Designing an antibody against ribosomal protein bL12

An arginine on a helix of the bacterial large ribosomal subunit protein bL12 sits where both chains of an antibody Fv meet it. Here that antibody is altered one mutant at a time, always starting from the running best. All structures and binding outcomes come from computational prediction, and none is measured.

Target: MSNEQTPVEVPDRFKALVDSIEKLSVLDLAELVKVLEAKFGVSAAAPVAMAAPAAGVVSAGDVVEEKSSFNVELAEAGPNKIAVIKAVREVTGKGLKDAKDLVDSAPKVLKEGATKQEAEEMKKKLEEAGAKVNLK

Starting antibody: VH: EVQLVQSGAEVKKPGASVKVSCKASGYSLTFAFIHWVRQAPGQGLEWIGYINLFLGQTTYRRKFQGRVTMTADTSTSTVYMELSSLRSEDTAVYYCARDGLGYSPGTLAYWGQGTLVTVSS VL: DVQVTQSPSSLSASVGDRVTITCRSSQSLDEELSGLLLSWYLHKPGKAPQLLIYEASNRASGVPDRFSGSGSGTDFTLTISSLQPEDFATYYCQQEDDNISTFGQGTKVEIK

This is the structural model for those sequences.
Amino acid sequence: MSNEQTPVEVPDRFKALVDSIEKLSVLDLAELVKVLEAKFGVSAAAPVAMAAPAAGVVSAGDVVEEKSSFNVELAEAGPNKIAVIKAVREVTGKGLKDAKDLVDSAPKVLKEGATKQEAEEMKKKLEEAGAKVNLK
Amino acid sequence: EVQLVQSGAEVKKPGASVKVSCKASGYSLTFAFIHWVRQAPGQGLEWIGYINLFLGQTTYRRKFQGRVTMTADTSTSTVYMELSSLRSEDTAVYYCARDGLGYSPGTLAYWGQGTLVTVSS
Amino acid sequence: DVQVTQSPSSLSASVGDRVTITCRSSQSLDEELSGLLLSWYLHKPGKAPQLLIYEASNRASGVPDRFSGSGSGTDFTLTISSLQPEDFATYYCQQEDDNISTFGQGTKVEIK
């Protein structure tokens, strides 16, 4: 009997992948993680060629103010209500039942007067769970 | 990898306070809930409370309300639990614990090594 | 407040035995949220607790297949399909209600 691969919990379709990962150097693994982050989200470089805050220039003819605070509104829970309930709990600090009630009440403002950074982090977390979020 | 490293053992007299630290590393702490759980000799696990790192919001079991304060220093990724007016029955191993990626915020996926606090005359 | 009661409080079993531990809460949560806040832990003296099962039935990363969880409503079960020598420990269920977490009183599993 050859040294058989013990039947670890690795399905056949993943066996080659696991073997390849086991052979990676630390440098290769770090690079793989970087690639996976890019593939699964838009966390690489933001495509901000047009992200300059040109529209933030205040003109006397247009009362356009660059916002420094935001209301974070849960517009829709999307198809995965349970995942959104968990995310709402994380970003609001409320209990799971209260978070469910907030989600059931959508459209609903979850936080008033958030800083831009807070609002974007909340939006990102909620959208990762499948929600639709407005920053007002 | 996620790690929670707690401060060392403490010996205190009744009436004193103790402040235990828990330094976290690994996954992002932005939305982490850091819980504190203790086990007195011969007893089961007892939940004390948590702090939500995004908001700094705390929740404590009623029995500890007024004696416990949880704080965080996000610049050092360190959470503190201070328990005041110590009594002999507060002698226990104190653990910090946190949620993990893909787990709900009440699920204690990662645990510190524990800090023995002994309260004796 | 929700009371969480484990049964039995202790048991003795042999290596290879199937072990079942139950966790009962005094109140049912909303059906939609049932089990989402129910977890099982293993705790050995001198070690930190270890998560076994989350959301009633999901095995945590690195936990052997012999551990499984089930249940809904007020009644939840941890099963060890074939007890191993390293499974000597105290097991706890944990349930949250109104942001307050409560551990069961624990079940000590002793190897004969």

Antibody residues carry H: for the heavy chain or L: for the light, and target residues have no prefix. Numbering is sequential along each chain.

The arginine, Arg89, lies against H:Pro105 and forms a salt bridge with L:Glu96. On one side, heavy-chain phenylalanines cover Glu90, Val91 and the helical face around Met122. On the other, light-chain leucines meet Ile82 and Leu96, while glutamates pair with Lys81, Lys86 and Lys100.

The first mutant has serine in place of H:Leu55 and methionine in place of L:Asn99, and computed binding goes down. Serine loses leucine's contact with Thr92. Methionine rests on the Lys94 and Gly95 loop but lacks the amide that hydrogen-bonds to the Gly95 backbone. Either loss could be responsible.

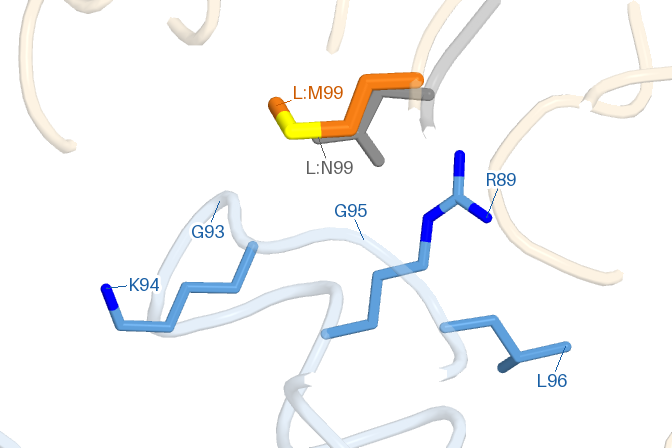
Methionine (orange) in place of L:Asn99 (gray), with target residues including Lys94 and Gly95 in blue. Each close-up shows one of several predicted models, with close polar atoms joined by dashes; the description keeps to bonds found in a majority of the models.

Aspartate in place of L:Glu32, in CDR-L1, leaves predicted binding about unchanged. The shorter acid no longer lies against Lys81 but keeps the salt bridges to Lys81 and Lys100, which may explain the tie. The starting design remains the running best.

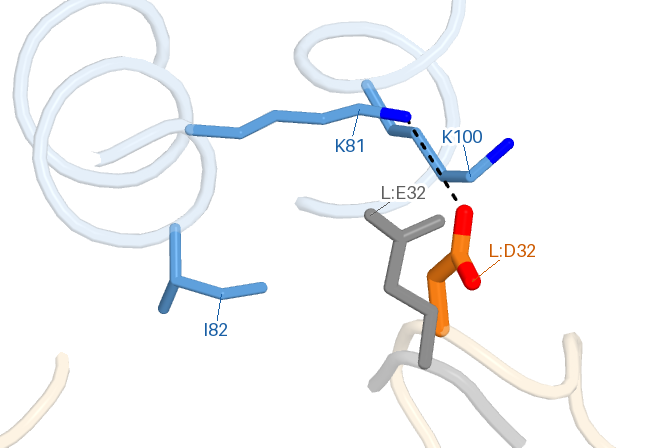
Aspartate in place of L:Glu32, with Lys81, Ile82 and Lys100.

With tryptophan in place of L:Asp30, predicted binding is reduced. Aspartate only grazes Lys97 and Lys100, whereas the large ring presses on both and the pose shifts. Added bulk seems a poor trade for a negative charge near these lysines.

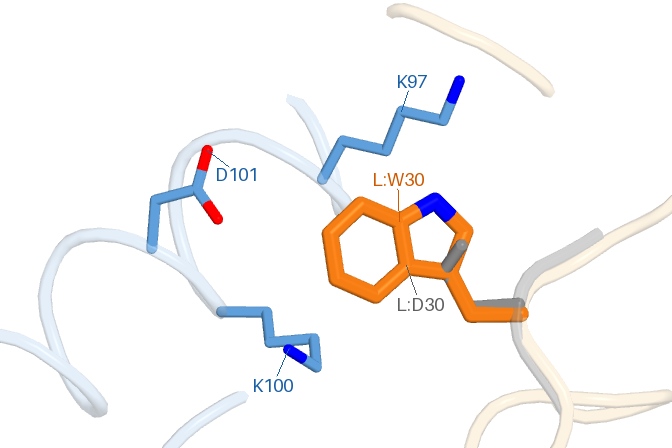
Tryptophan in place of L:Asp30, with Lys97, Lys100 and Asp101.

Glutamine in place of H:Leu55 together with tyrosine in place of H:Pro105 lowers computed binding. Glutamine loosens the contact with Thr92, while tyrosine reaches beyond Arg89 to Glu90, a contact H:Phe33 loses. The two effects cannot be separated.

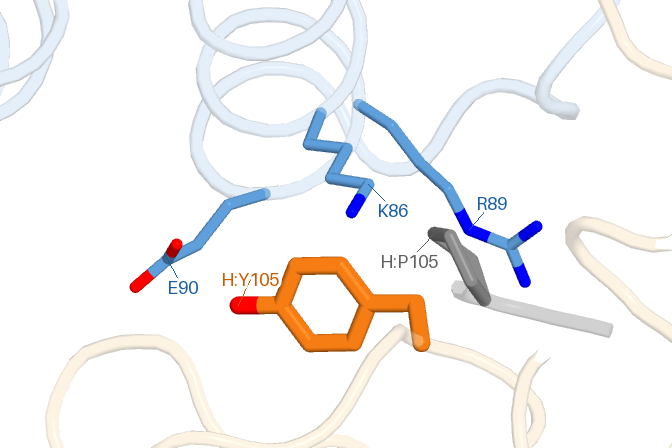
Tyrosine in place of H:Pro105, with Lys86, Arg89 and Glu90.

Proline in place of H:Leu101 improves predicted binding, and this mutant becomes the running best. Neither residue steadily touches the target, so contacts do not explain the gain. Proline restricts the backbone and may hold CDR-H3 in a useful shape.

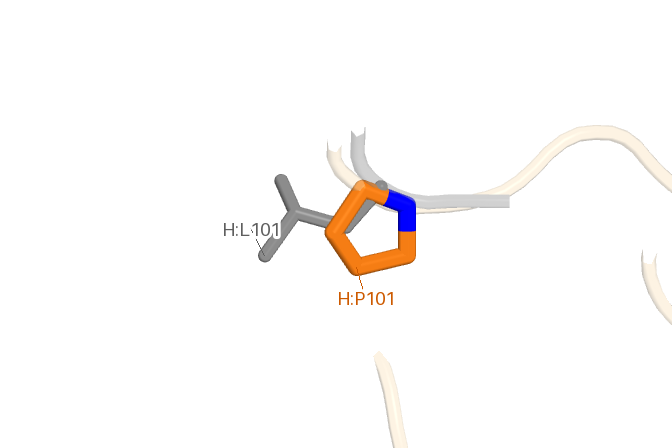
Proline in place of H:Leu101, with no target residue near enough to draw.

Serine in place of H:Gly100 plus isoleucine in place of H:Tyr103 leaves computed binding level, and neither is kept. Position H:100 still has no steady contact, and H:103 still just brushes Glu90. Gains elsewhere, including a hydrogen bond from the H:Gly102 backbone to Lys86, bring no net benefit.

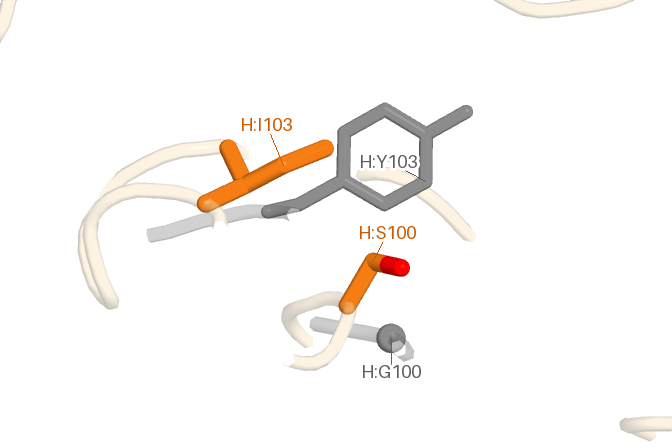
Serine in place of H:Gly100 and isoleucine in place of H:Tyr103, with no target residue in range.

Given isoleucine in place of H:Phe54, computed binding goes down. The aromatic ring in CDR-H2 covers Val91, Glu118 and Met122, and the smaller, branched isoleucine holds none of them. Its neighbor H:Leu55 also leaves Thr92. This patch apparently needs reach and shape as well as hydrophobicity.

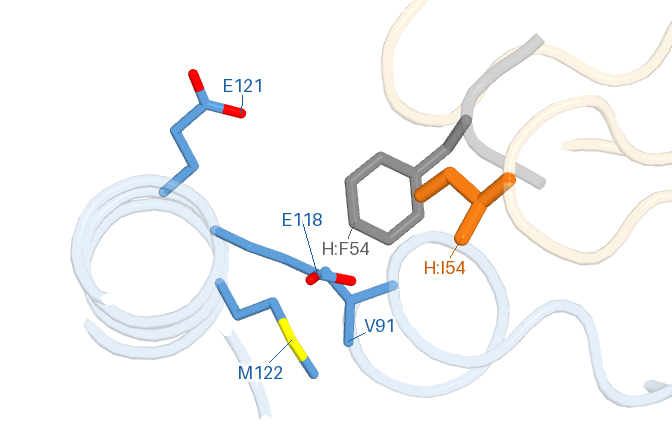
Isoleucine in place of H:Phe54, with Val91, Glu118 and Met122.

Aspartate in place of L:Glu32 returns, now alongside H:Pro101, and predicted binding is improved, making a new running best. This time both salt bridges disappear and aspartate only skims Lys100, while L:Asn99 moves its hydrogen bond from the Gly95 backbone to that of Gly93. These contacts do not clearly explain the gain, but the same substitution can evidently fare differently in a new background.

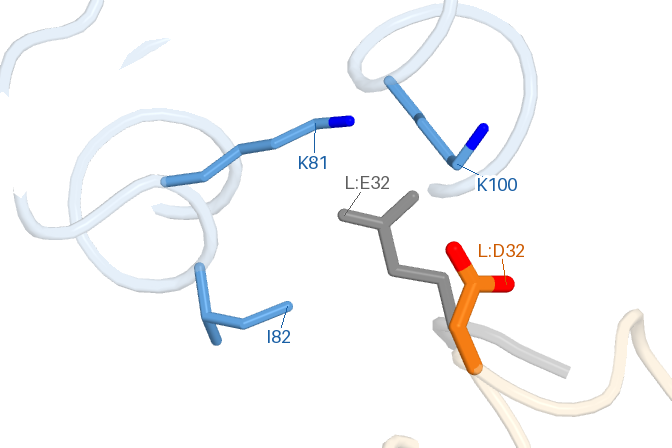
Aspartate in place of L:Glu32, shown with Lys81, Ile82 and Lys100.

Glutamine in place of H:Pro105 and histidine in place of L:Asn99 send computed binding sharply down. Glutamine keeps contact with Arg89 and adds Glu90, but lacks proline's rigid ring. Histidine bonds to the Gly95 backbone, giving up asparagine's hydrogen bonds to Arg89 and the Gly93 backbone. Both disturb the surroundings of Arg89, a plausible cause.

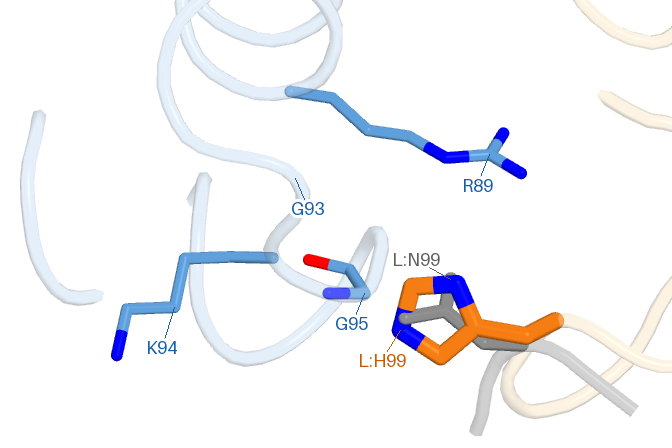
Histidine in place of L:Asn99, with Arg89, Gly93, Lys94 and Gly95.

For lysine in place of H:Pro105 with valine in place of L:Leu29, predicted binding is reduced. Lysine brings a positive charge close to Arg89, where repulsion is likely. Valine drops a faint contact with Leu96 and may contribute too.

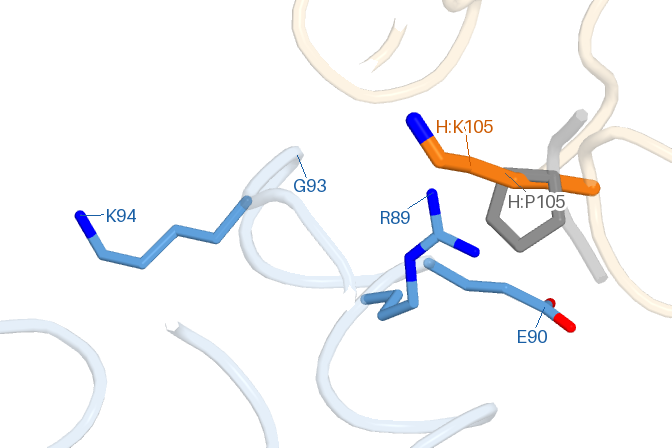
Lysine in place of H:Pro105, with Arg89 and Glu90.

Combining aspartate in place of H:Tyr27 with isoleucine in place of H:Phe54 greatly reduces predicted binding. Isoleucine again vacates the Met122 patch, and aspartate loses tyrosine's light touch on Lys125. The pose shifts, parting H:Phe31 from Lys125 and breaking the bond from L:Asn99 to Arg89. The drop exceeds that for isoleucine alone, though the background also differs.

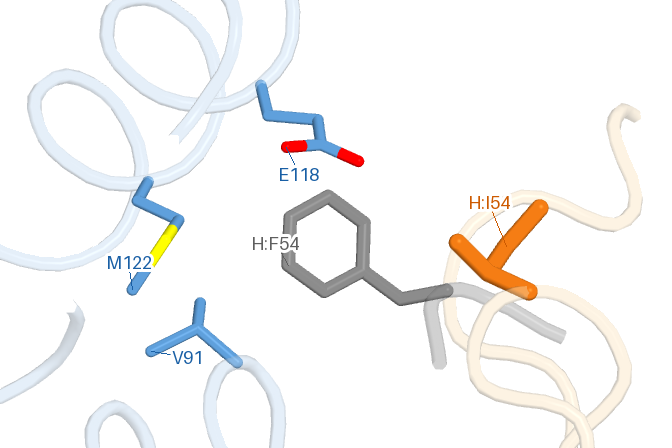
Isoleucine in place of H:Phe54, shown with Val91, Glu118 and Met122.

With tryptophan in place of L:Glu96, in CDR-L3, computed binding falls steeply. The ring lies against Arg89 but cannot replace the salt bridge, and L:Asn99 loses its hydrogen bond to the same arginine. This single substitution suggests that Arg89 needs an opposite charge.

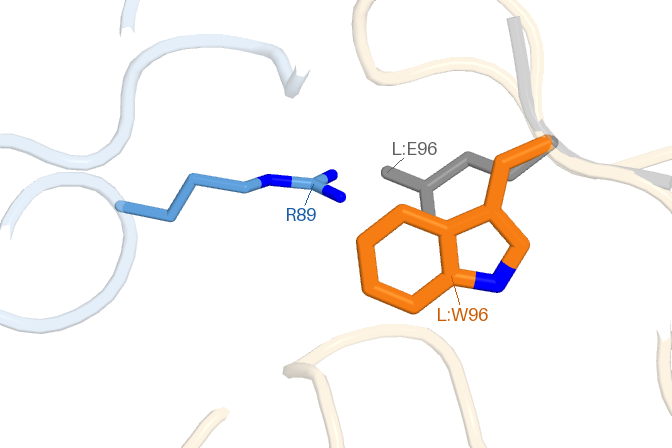
Tryptophan in place of L:Glu96 beside Arg89, with the old antibody laid onto the new pose.

Asparagine in place of H:Pro105 comes with valine in place of L:Leu33, and predicted binding is much reduced. Valine retains Leu96 and Lys100, whereas asparagine hardly reaches Arg89. That points toward the lost proline without isolating it. A restored salt bridge between L:Asp32 and Lys100 does not compensate.

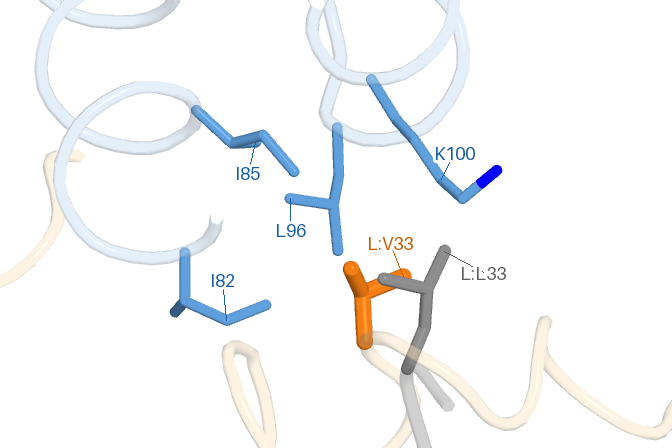
Valine in place of L:Leu33, with Ile82, Leu96 and Lys100.

With arginine in place of H:Gly100 and isoleucine in place of H:Tyr103, computed binding goes up, and both join the running best. Arginine, like glycine, makes no steady contact, and isoleucine only brushes Lys86 and Glu90. The pose shifts, however, and the H:Gly102 backbone gains a hydrogen bond to Glu90, so the benefit may come through loop placement. The earlier tie with serine hints that arginine matters, but it is never tested alone.

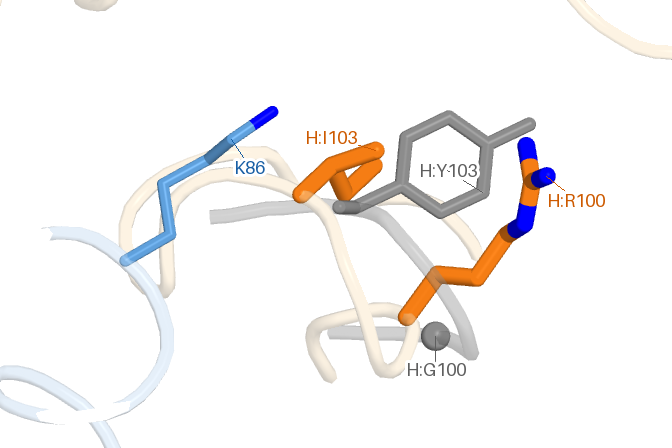
Arginine in place of H:Gly100 and isoleucine in place of H:Tyr103, with Lys86 and the old antibody laid onto the new pose.

Alanine in place of H:Pro105 strongly reduces predicted binding. Alanine still touches Arg89, yet the pose moves. Despite new hydrogen bonds from CDR-H2, those from H:Gly102 to Glu90 and from L:Asn99 to Arg89 break. Proline probably shapes the loop as well as supplying contact, which fits the decline in every mutant that replaces it.

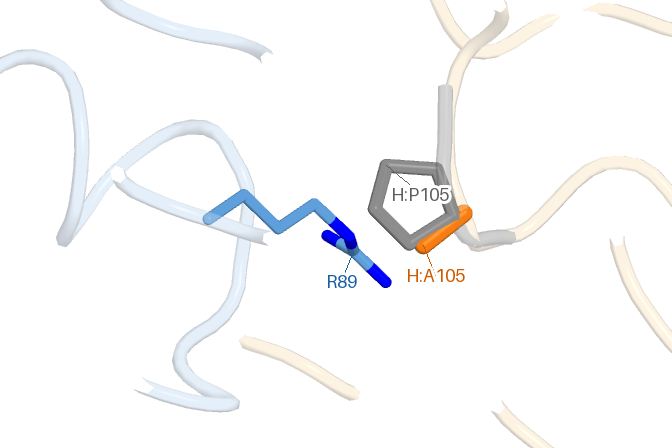
Alanine in place of H:Pro105 beside Arg89, with the old antibody overlaid on the new pose.

Leucine in place of H:Pro101 restores the original residue, and computed binding goes far down. Proline only grazes Glu90 and Lys125, but without it the pose shifts, H:Phe31 leaves Lys125, and hydrogen bonds to Lys86 and Arg89 are lost. Such scattered effects again suggest a structural role.

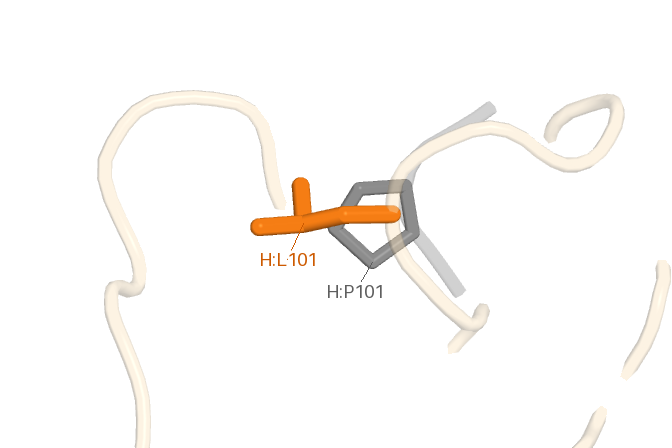
Leucine in place of H:Pro101, with the old antibody overlaid on the new pose and no target residue in range.

Glutamine in place of H:Asn52 with asparagine in place of H:Asp99 improves predicted binding, and both are kept. H:Asn52 has by now only a marginal contact with Glu90, and the longer glutamine recovers the starting design's hydrogen bond to that backbone. H:Asn99 lightly touches Glu90, where removing a negative charge may ease repulsion. Either or both could account for the gain.

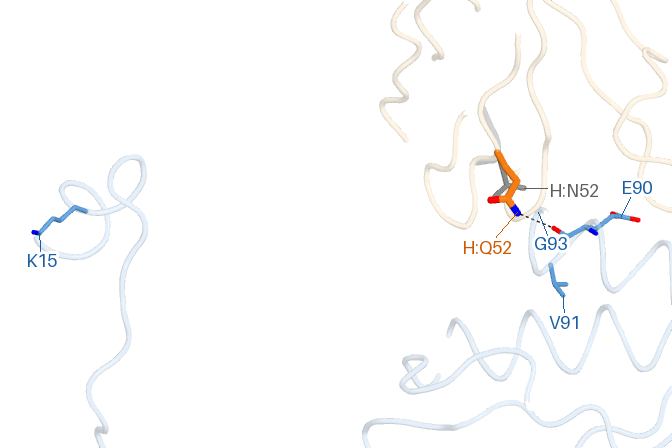
Glutamine in place of H:Asn52, with Glu90, Val91 and Gly93.

This mutant is the best overall, with a confidently modelled interface and predicted binding greatly improved over the start. It carries H:Gln52, H:Asn99, H:Arg100, H:Pro101, H:Ile103 and L:Asp32.

Final antibody: VH: EVQLVQSGAEVKKPGASVKVSCKASGYSLTFAFIHWVRQAPGQGLEWIGYIQLFLGQTTYRRKFQGRVTMTADTSTSTVYMELSSLRSEDTAVYYCARNRPGISPGTLAYWGQGTLVTVSS VL: DVQVTQSPSSLSASVGDRVTITCRSSQSLDEDLSGLLLSWYLHKPGKAPQLLIYEASNRASGVPDRFSGSGSGTDFTLTISSLQPEDFATYYCQQEDDNISTFGQGTKVEIK

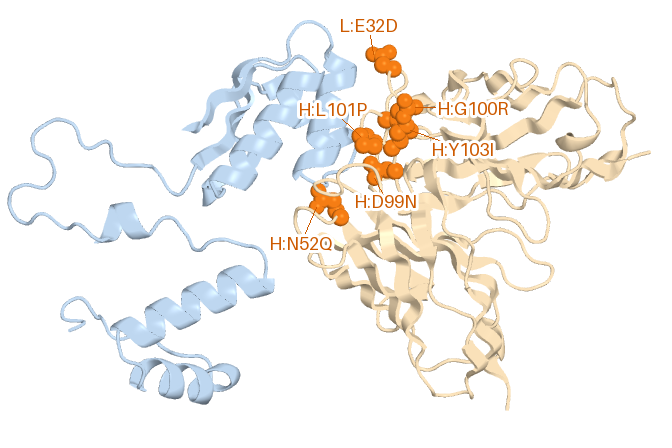
The final complex, with the target pale blue, the antibody pale orange and side chains that differ from the start as orange spheres.

The predictions favor a binder that surrounds Arg89 with an acid at L:96, a small hydrogen-bonding amide at L:99 and proline at H:105. They favor an aromatic ring at H:54 against Glu118 and Met122 and, less certainly, leucine at H:55 against Thr92. H:Phe31 and H:Phe33 over Glu90, the CDR-L1 leucines on Ile82 and Leu96, and L:Glu55 paired with Lys86 complete the interface, though none is tested alone.

Loop shape appears to matter too. The favored CDR-H3 has proline at H:101 and offers the H:Gly102 backbone to Lys86 and Glu90, while an amide at H:52 reaches the Glu90 backbone. The salt bridges from L:32 seem dispensable. The predictions argue against a bulky ring at L:30, a positive charge beside Arg89, removing that arginine's acidic partner, shrinking H:Phe54, and replacing either CDR-H3 proline.